The site on this chorismate mutase poses a problem of charge and solvation. It is a helical surface rich in aspartate and glutamate, with a few hydrophobic side chains among them and loops alongside, one of them glycine-rich. Carboxylates and exposed backbone are comfortable in water, so a binder that covers them has to make up for the water it displaces.

The target sequence is: MVTAVRGATTVEFDTESDTIDRVLELVDNLFESNKLEEFNIISIIFSVTDDLVAINPAAALRAKGGYGDYPLFCTQEPKSIGALKQAIRVLITWNGDGTKGIPCYLHNAKVLRPDLV

The starting binder, a nanobody of 125 residues, is: QVQLQESGGGLVQAGGSLRLSCAASGGTISSYAMGWFRQAPGKEREFVAASSRSGVLTYYADSVRGRFTISRDNAKNTVYLEMNSLKPEDTAVYYCAAGRYLSSDGNGEEGYLFWGQGTQVTVSS

Nothing here is measured at the bench; every structure and every outcome is a computed prediction. Residues are numbered sequentially along each chain, not by an antibody scheme. Each mutant is made from the best design so far, the parent, and compared with it.

The first mutant changes Ser30 to Gly in CDR1 and Arg100 to Lys in CDR3, and predicted target engagement improves. The starting nanobody has no reliable placement on the target, so there are no old contacts to compare. Now Lys100 forms a salt bridge with target Glu37, while Gly30 just grazes target Gly65 and Gly66. Arginine is also positive, so charge alone cannot explain the gain, and the two mutations cannot be credited separately. Both are carried forward.

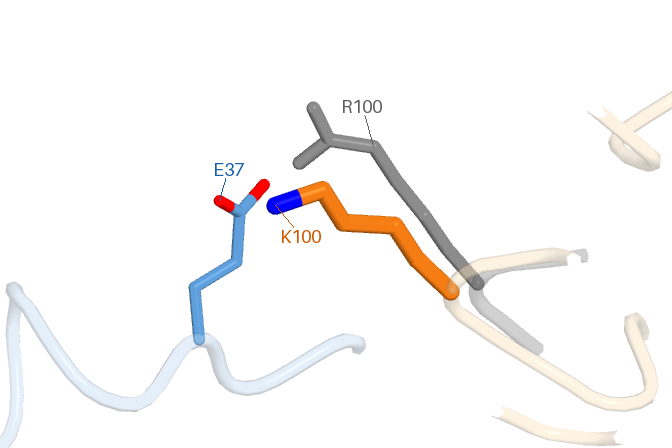
Arg100 to Lys beside target Glu37, with the old side chain in gray, the new one in orange and the target residue in blue. Each close-up shows one of several predicted models, with close polar atoms joined by dashes; the text goes by what most predictions agree on, which may be fewer bonds.

Following Gly30 to Asn, the modelled complex is more stable. Where glycine only brushes the target loop, asparagine rests against Gly65 and hydrogen bonds to its backbone. A glycine-rich loop leaves its peptide groups accessible, and a short amide side chain is a natural partner for them. This mutation is made alone, so the gain belongs to it, probably through that new bond. The Asn30 mutant becomes the parent.

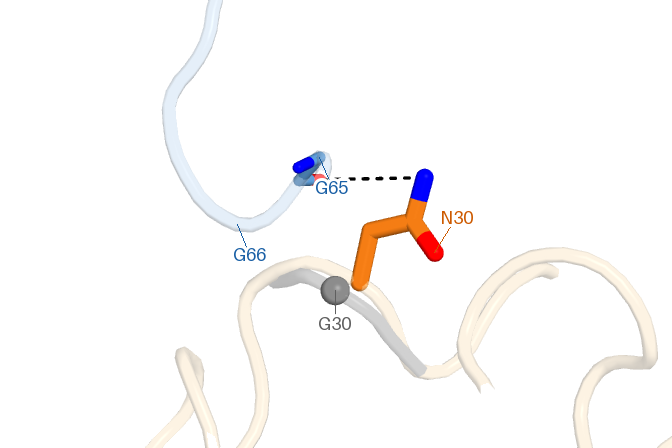
Gly30 to Asn, shown with target Gly65 and Gly66.

For Ser52 to Arg with Ser54 to Thr, both in CDR2, the predicted consequence for complex formation is a large loss. In the parent, both serines hydrogen bond to target Asp28, with Ser52 also packed against that residue and Ser54 against target Leu24. The mutant cannot be placed with confidence. An arginine near an aspartate looks attractive on paper, but it may be too long for a spot that a small hydroxyl already reaches. The added methyl of Thr54 could also crowd the helix. Neither mutation is kept.

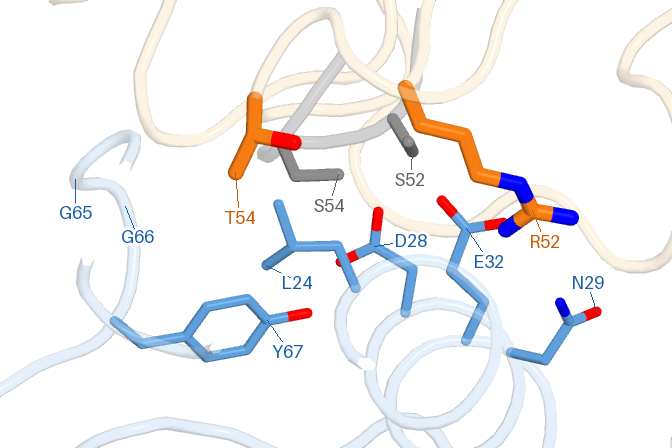
Ser52 to Arg and Ser54 to Thr, with target residues including Leu24, Asp28, Asn29 and Glu32.

For predicted binding, Asn30 to Thr together with Arg53 to Ile is very harmful. The parent's Arg53, in CDR2, lies against target Phe31, Gly66 and Tyr67 and forms a salt bridge with Glu38, while its Asn30 bonds to the backbone of target Gly65. No dependable pose survives the change. Isoleucine offers hydrophobic surface but has neither the reach nor the charge of arginine, and threonine may be too short to meet the loop. Either could be responsible, and the parent stands.

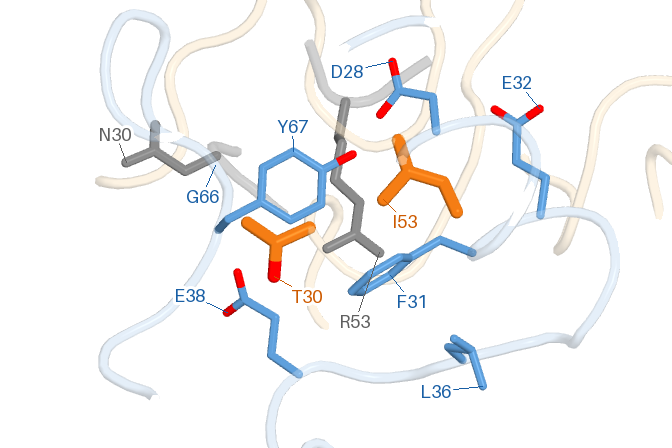
Asn30 to Thr and Arg53 to Ile, with target residues including Phe31, Glu38, Gly66 and Tyr67.

With Tyr101 to Leu in CDR3, the nanobody is expected to bind far more weakly than the parent. Tyr101 packs against target Glu32, Lys35 and Leu36 and hydrogen bonds to the backbone of Lys35 and Leu36. With leucine there, the binding arrangement becomes uncertain altogether. This single mutation shows that the parent depends on its tyrosine, likely because it combines a flat packing surface with a polar tip, and leucine supplies neither. Tyr101 stays.

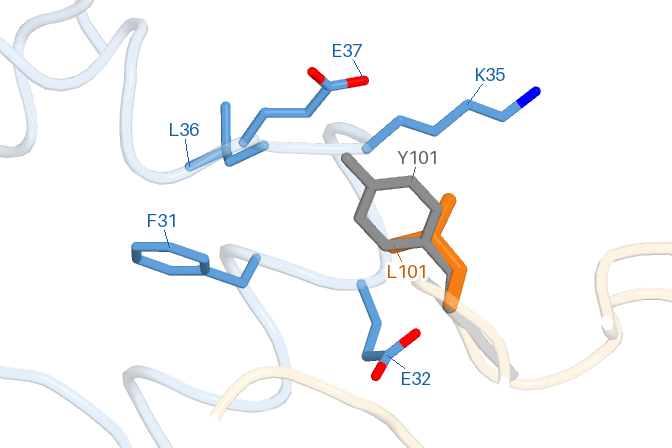
Tyr101 to Leu among target Phe31, Glu32, Lys35, Leu36 and Glu37.

Frankly, the Gly55 to Ser mutant looks like a long step backward in the prediction. This CDR2 position makes only glancing contact with target Asp28 before and after, so its own contacts do not explain the result. The losses lie elsewhere: framework Asn74 gives up its hydrogen bond to the backbone of target Lys64, and Tyr101 its bond to the backbone of target Leu36. Glycine may allow a turn that serine strains, shifting how the whole nanobody sits. The serine is dropped.

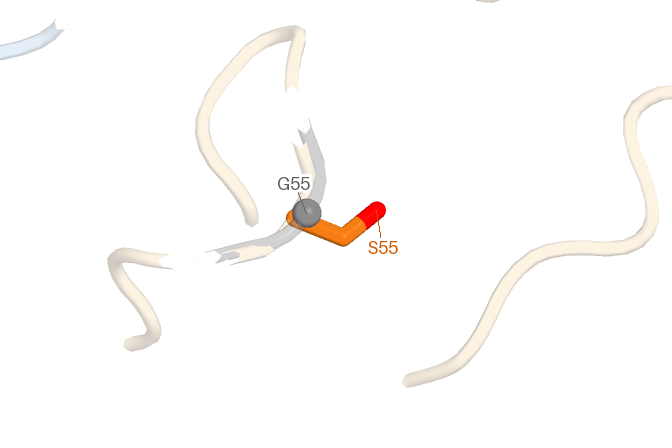
Gly55 to Ser, with no target residue near enough to be drawn.

Combining Ser54 to Asn with Tyr101 to Phe sharply reduces predicted engagement. The mutant has no settled position on the target. Phenylalanine keeps the ring but lacks the hydroxyl, the likely source of the parent's bonds to the backbone of target Lys35 and Leu36. Asparagine puts a larger group where Ser54 fits against target Leu24 and bonds to Asp28. It is tempting to blame the missing tyrosine hydroxyl, but this pair does not isolate it. The parent is unchanged.

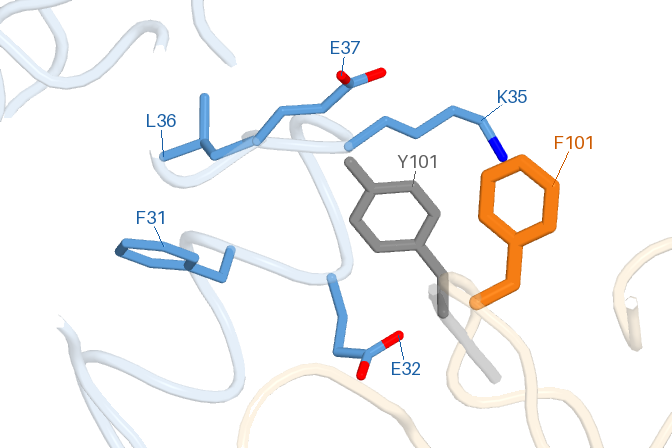
Tyr101 to Phe, laid onto the parent's pose, with target Phe31, Glu32, Lys35, Leu36 and Glu37.

After Gly55 to Pro and Leu102 to Phe, the complex is computed to be far less stable. In the parent's CDR3, Leu102 packs against target Glu32 and hydrogen bonds to it through its own backbone, while Gly55 merely skims target Asp28. The mutant yields no trustworthy pose. Proline restricts the backbone severely, which fits the idea that position 55 needs the freedom of glycine, though a bulky ring at 102 could also push CDR3 away. Both are discarded.

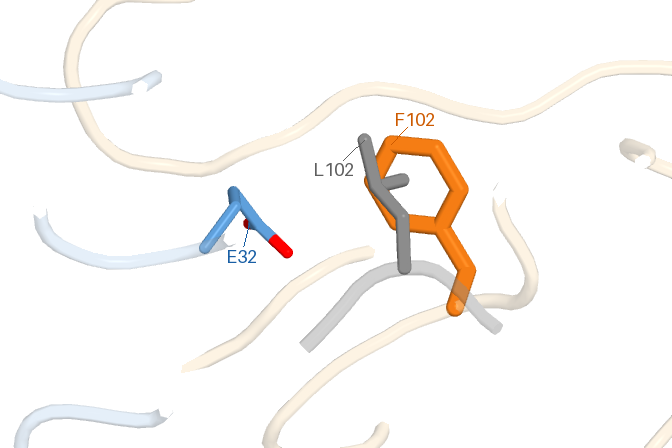
Leu102 to Phe, overlaid on the parent's pose next to target Glu32.

Gly55 to Pro paired with Tyr101 to Asn brings a large predicted loss in complex formation. Again no arrangement is convincing enough to read contacts from. Asparagine can hydrogen bond, but it is probably too short to cover target Glu32 and reach the Lys35 backbone as tyrosine does. The proline may also distort CDR2 near target Asp28, so the cause cannot be assigned, and neither change goes forward.

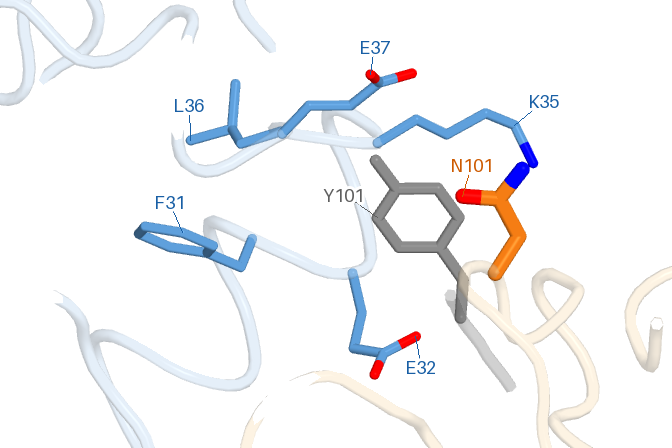
Tyr101 to Asn, placed on the parent's pose, with target residues including Glu32, Lys35 and Leu36.

Tyr101 to Leu with Ser104 to Asp is severely detrimental to modelled binding. Ser104, in CDR3, has no lasting contact with the target in the parent, and the mutant has no clear docking position. Leucine at 101, which removes the ring and hydroxyl from beside target Lys35 and Leu36, is already damaging alone. Aspartate fails to rescue it, and little more can be learned about position 104. The parent is retained.

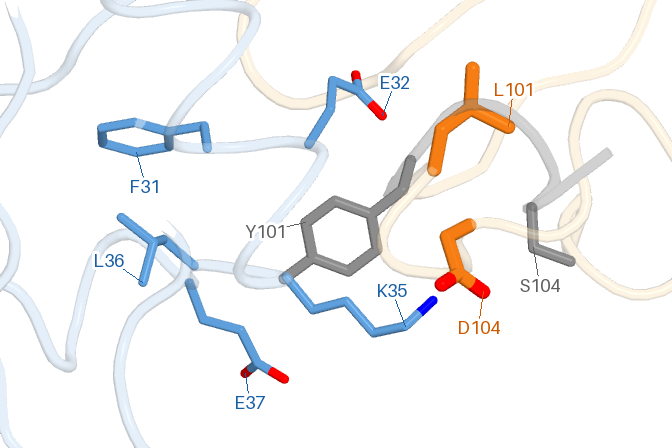
Tyr101 to Leu and Ser104 to Asp, laid onto the parent's pose, with target Phe31, Glu32, Lys35, Leu36 and Glu37.

The mutant carrying Leu57 to Tyr and Tyr101 to Arg is predicted to bind much more weakly than the parent. Leu57, in CDR2, normally lies against target Asp28 and Asn29, but the mutant's placement is unresolved. Tyrosine may be too large there. Arginine at 101 might be expected to suit target Glu32, yet it would also bring positive charge close to target Lys35 and give up the aromatic ring. Both mutations are set aside.

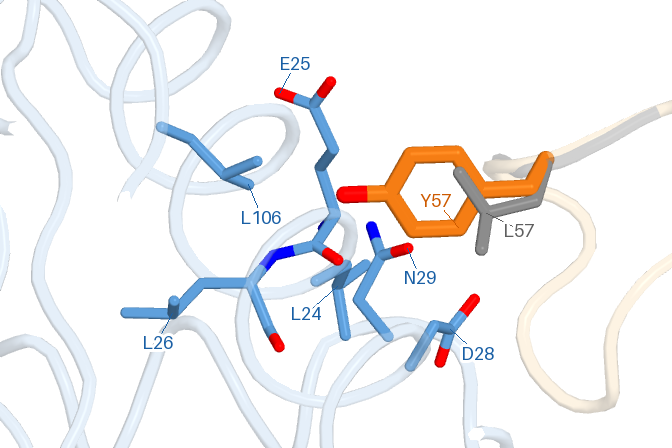
Leu57 to Tyr, superimposed on the parent's pose, with target residues including Leu24, Glu25, Asp28 and Asn29.

Lys100 to Glu with Tyr101 to Gln looks, as computed, like a major setback. No credible pose emerges. The charge reversal replaces the salt bridge partner of target Glu37 with a group likely to repel it, and glutamine substitutes a flexible amide for the ring that covers target Glu32, Lys35 and Leu36. Every mutant lacking Tyr101 has fared badly, so the cost of the reversal itself is unknown. The parent holds.

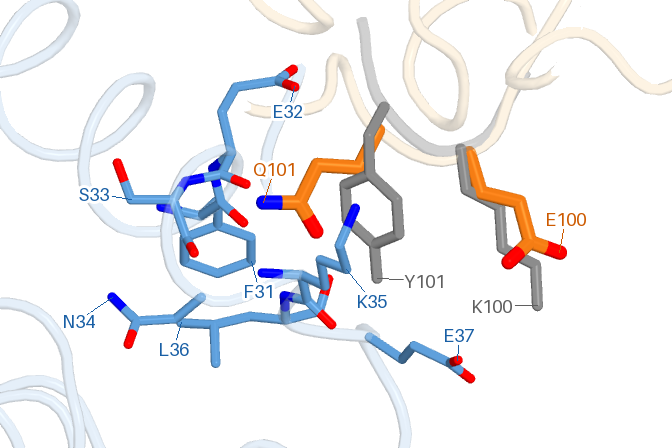
Lys100 to Glu and Tyr101 to Gln, laid onto the parent's pose, with the target stretch from Phe31 to Glu37.

With Ser52 to Thr and Leu102 to Val, predicted engagement improves on the parent. Thr52 keeps the serine's hydrogen bond and packing with target Asp28 and now also touches Glu32. Val102 retains both the backbone hydrogen bond and the packing that leucine makes with target Glu32. Both new residues are compact and beta-branched, which may steady their loops without disturbing the polar contacts. The extra packing at 52 is the visible difference, but either mutation could supply the gain. This mutant becomes the parent.

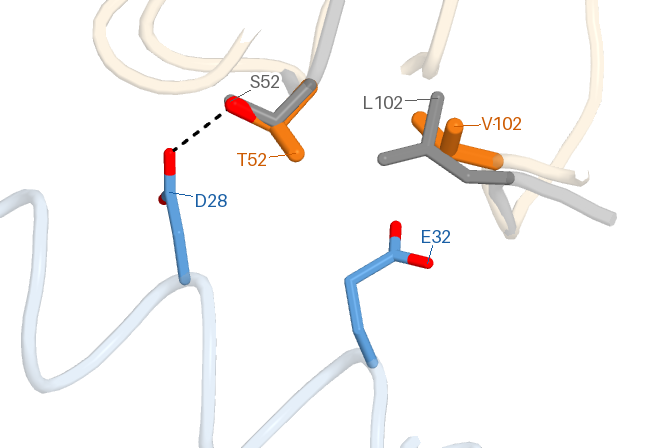
Ser52 to Thr and Leu102 to Val, shown with target Asp28 and Glu32.

Following Ser31 to Thr in CDR1 and Gly111 to Asp in CDR3, the complex is predicted to be more stable. Ser31 only brushes target Gly66, whereas Thr31 packs against target Glu38, the salt bridge partner of binder Arg53. The added methyl may fill a little space there. Position 111 has no persistent target contact as either residue, so any contribution from it is probably indirect, perhaps through loop shape. The two are not separated, and both are carried forward.

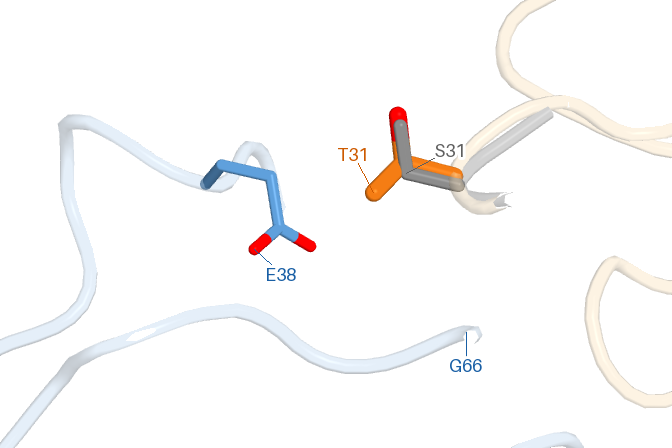
Ser31 to Thr, shown with target Glu38 and Gly66.

For Val56 to Gly with Leu57 to Ile, the computed result is a large loss in complex formation. Val56, in CDR2, packs against target Leu24 and Glu25; glycine trades this for a backbone hydrogen bond to target Asp28, and the backbone of binder Ser54 gains one too. Ile57 touches target Asp28 and Asn29, where this parent's leucine touches only Asp28. Meanwhile binder Val102 loses its packing against target Glu32. The new hydrogen bonds apparently do not repay the lost packing and a potentially looser loop. The mutant is rejected.

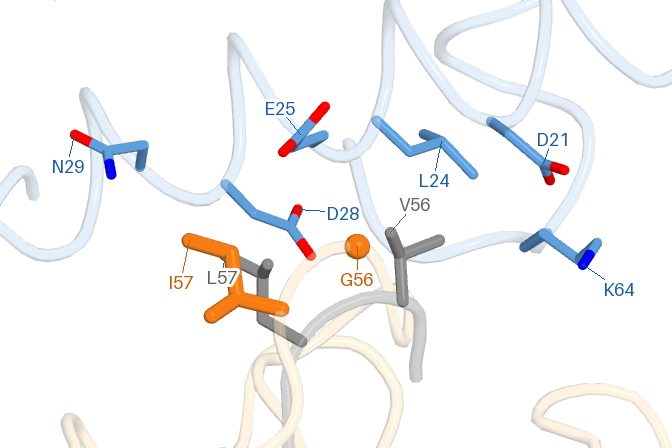
Val56 to Gly and Leu57 to Ile, with target residues including Leu24, Glu25, Asp28 and Asn29.

For predicted binding, Lys100 to Asn is harmful. Lysine both packs against target Glu37 and forms a salt bridge with it, while the shorter, neutral asparagine makes only faint contact with target Glu32 and Glu37. The mutation is made alone, and the result suggests that reach and positive charge matter here, although the loss is milder than in the other rejected mutants. Lys100 stays.

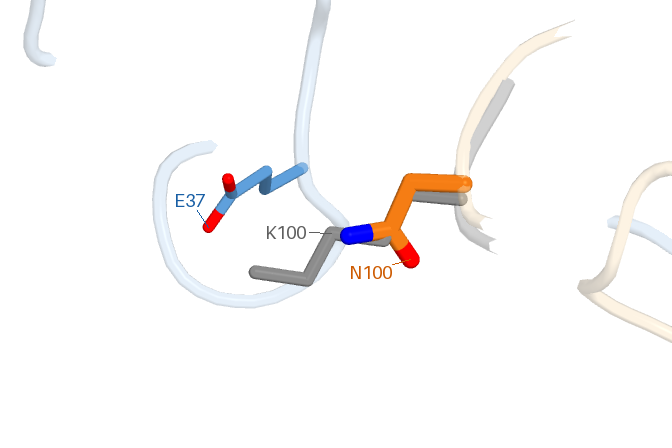
Lys100 to Asn beside target Glu37.

The best design overall is the one that adds Ser31 to Thr and Gly111 to Asp. It also differs from the start by Ser30 to Asn, Ser52 to Thr, Arg100 to Lys and Leu102 to Val. It ranks far above the starting nanobody, and its interface is predicted with confidence.

Its sequence is: QVQLQESGGGLVQAGGSLRLSCAASGGTINTYAMGWFRQAPGKEREFVAASTRSGVLTYYADSVRGRFTISRDNAKNTVYLEMNSLKPEDTAVYYCAAGKYVSSDGNGEEDYLFWGQGTQVTVSS

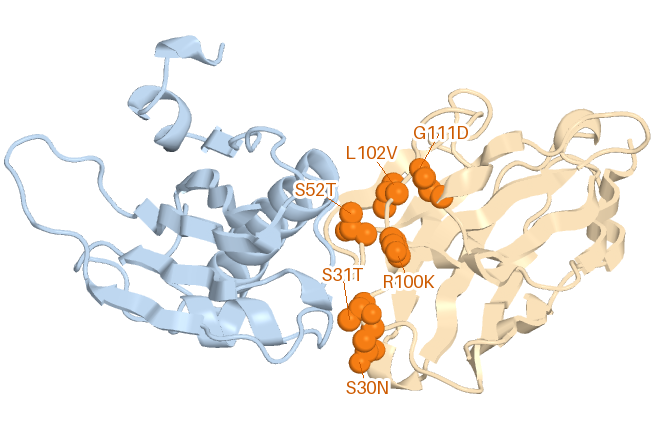
The whole final complex, with the target in pale blue, the binder in pale orange and the side chains that differ from the start as orange spheres.

Against this target, the predictions favor closely fitted partners for the carboxylates. In CDR2, the small hydroxyl side chains of Thr52 and Ser54 bond to target Asp28, with Val56 and Leu57 adding aliphatic packing along the helix. Long positive side chains serve at two particular places: Arg53 pairs with target Glu38 while lying against Phe31, Gly66 and Tyr67, and Lys100 pairs with target Glu37. A compact Val102 presents its backbone to target Glu32, and Thr31 packs against target Glu38.

The predictions also favor polar side chains along the target's loops. Tyr101 covers target Glu32 and Lys35 and bonds to the Lys35 backbone, Asn30 rests on target Gly65, and framework Asn74 bonds to the backbone of target Lys64. They disfavor replacing Tyr101 or Gly55 and removing the charge at 100. On the less direct evidence of paired mutations, they also argue against bulky residues at 52, 57 or 102, anything larger than serine at 54, and giving up the side chains of Arg53 or Val56.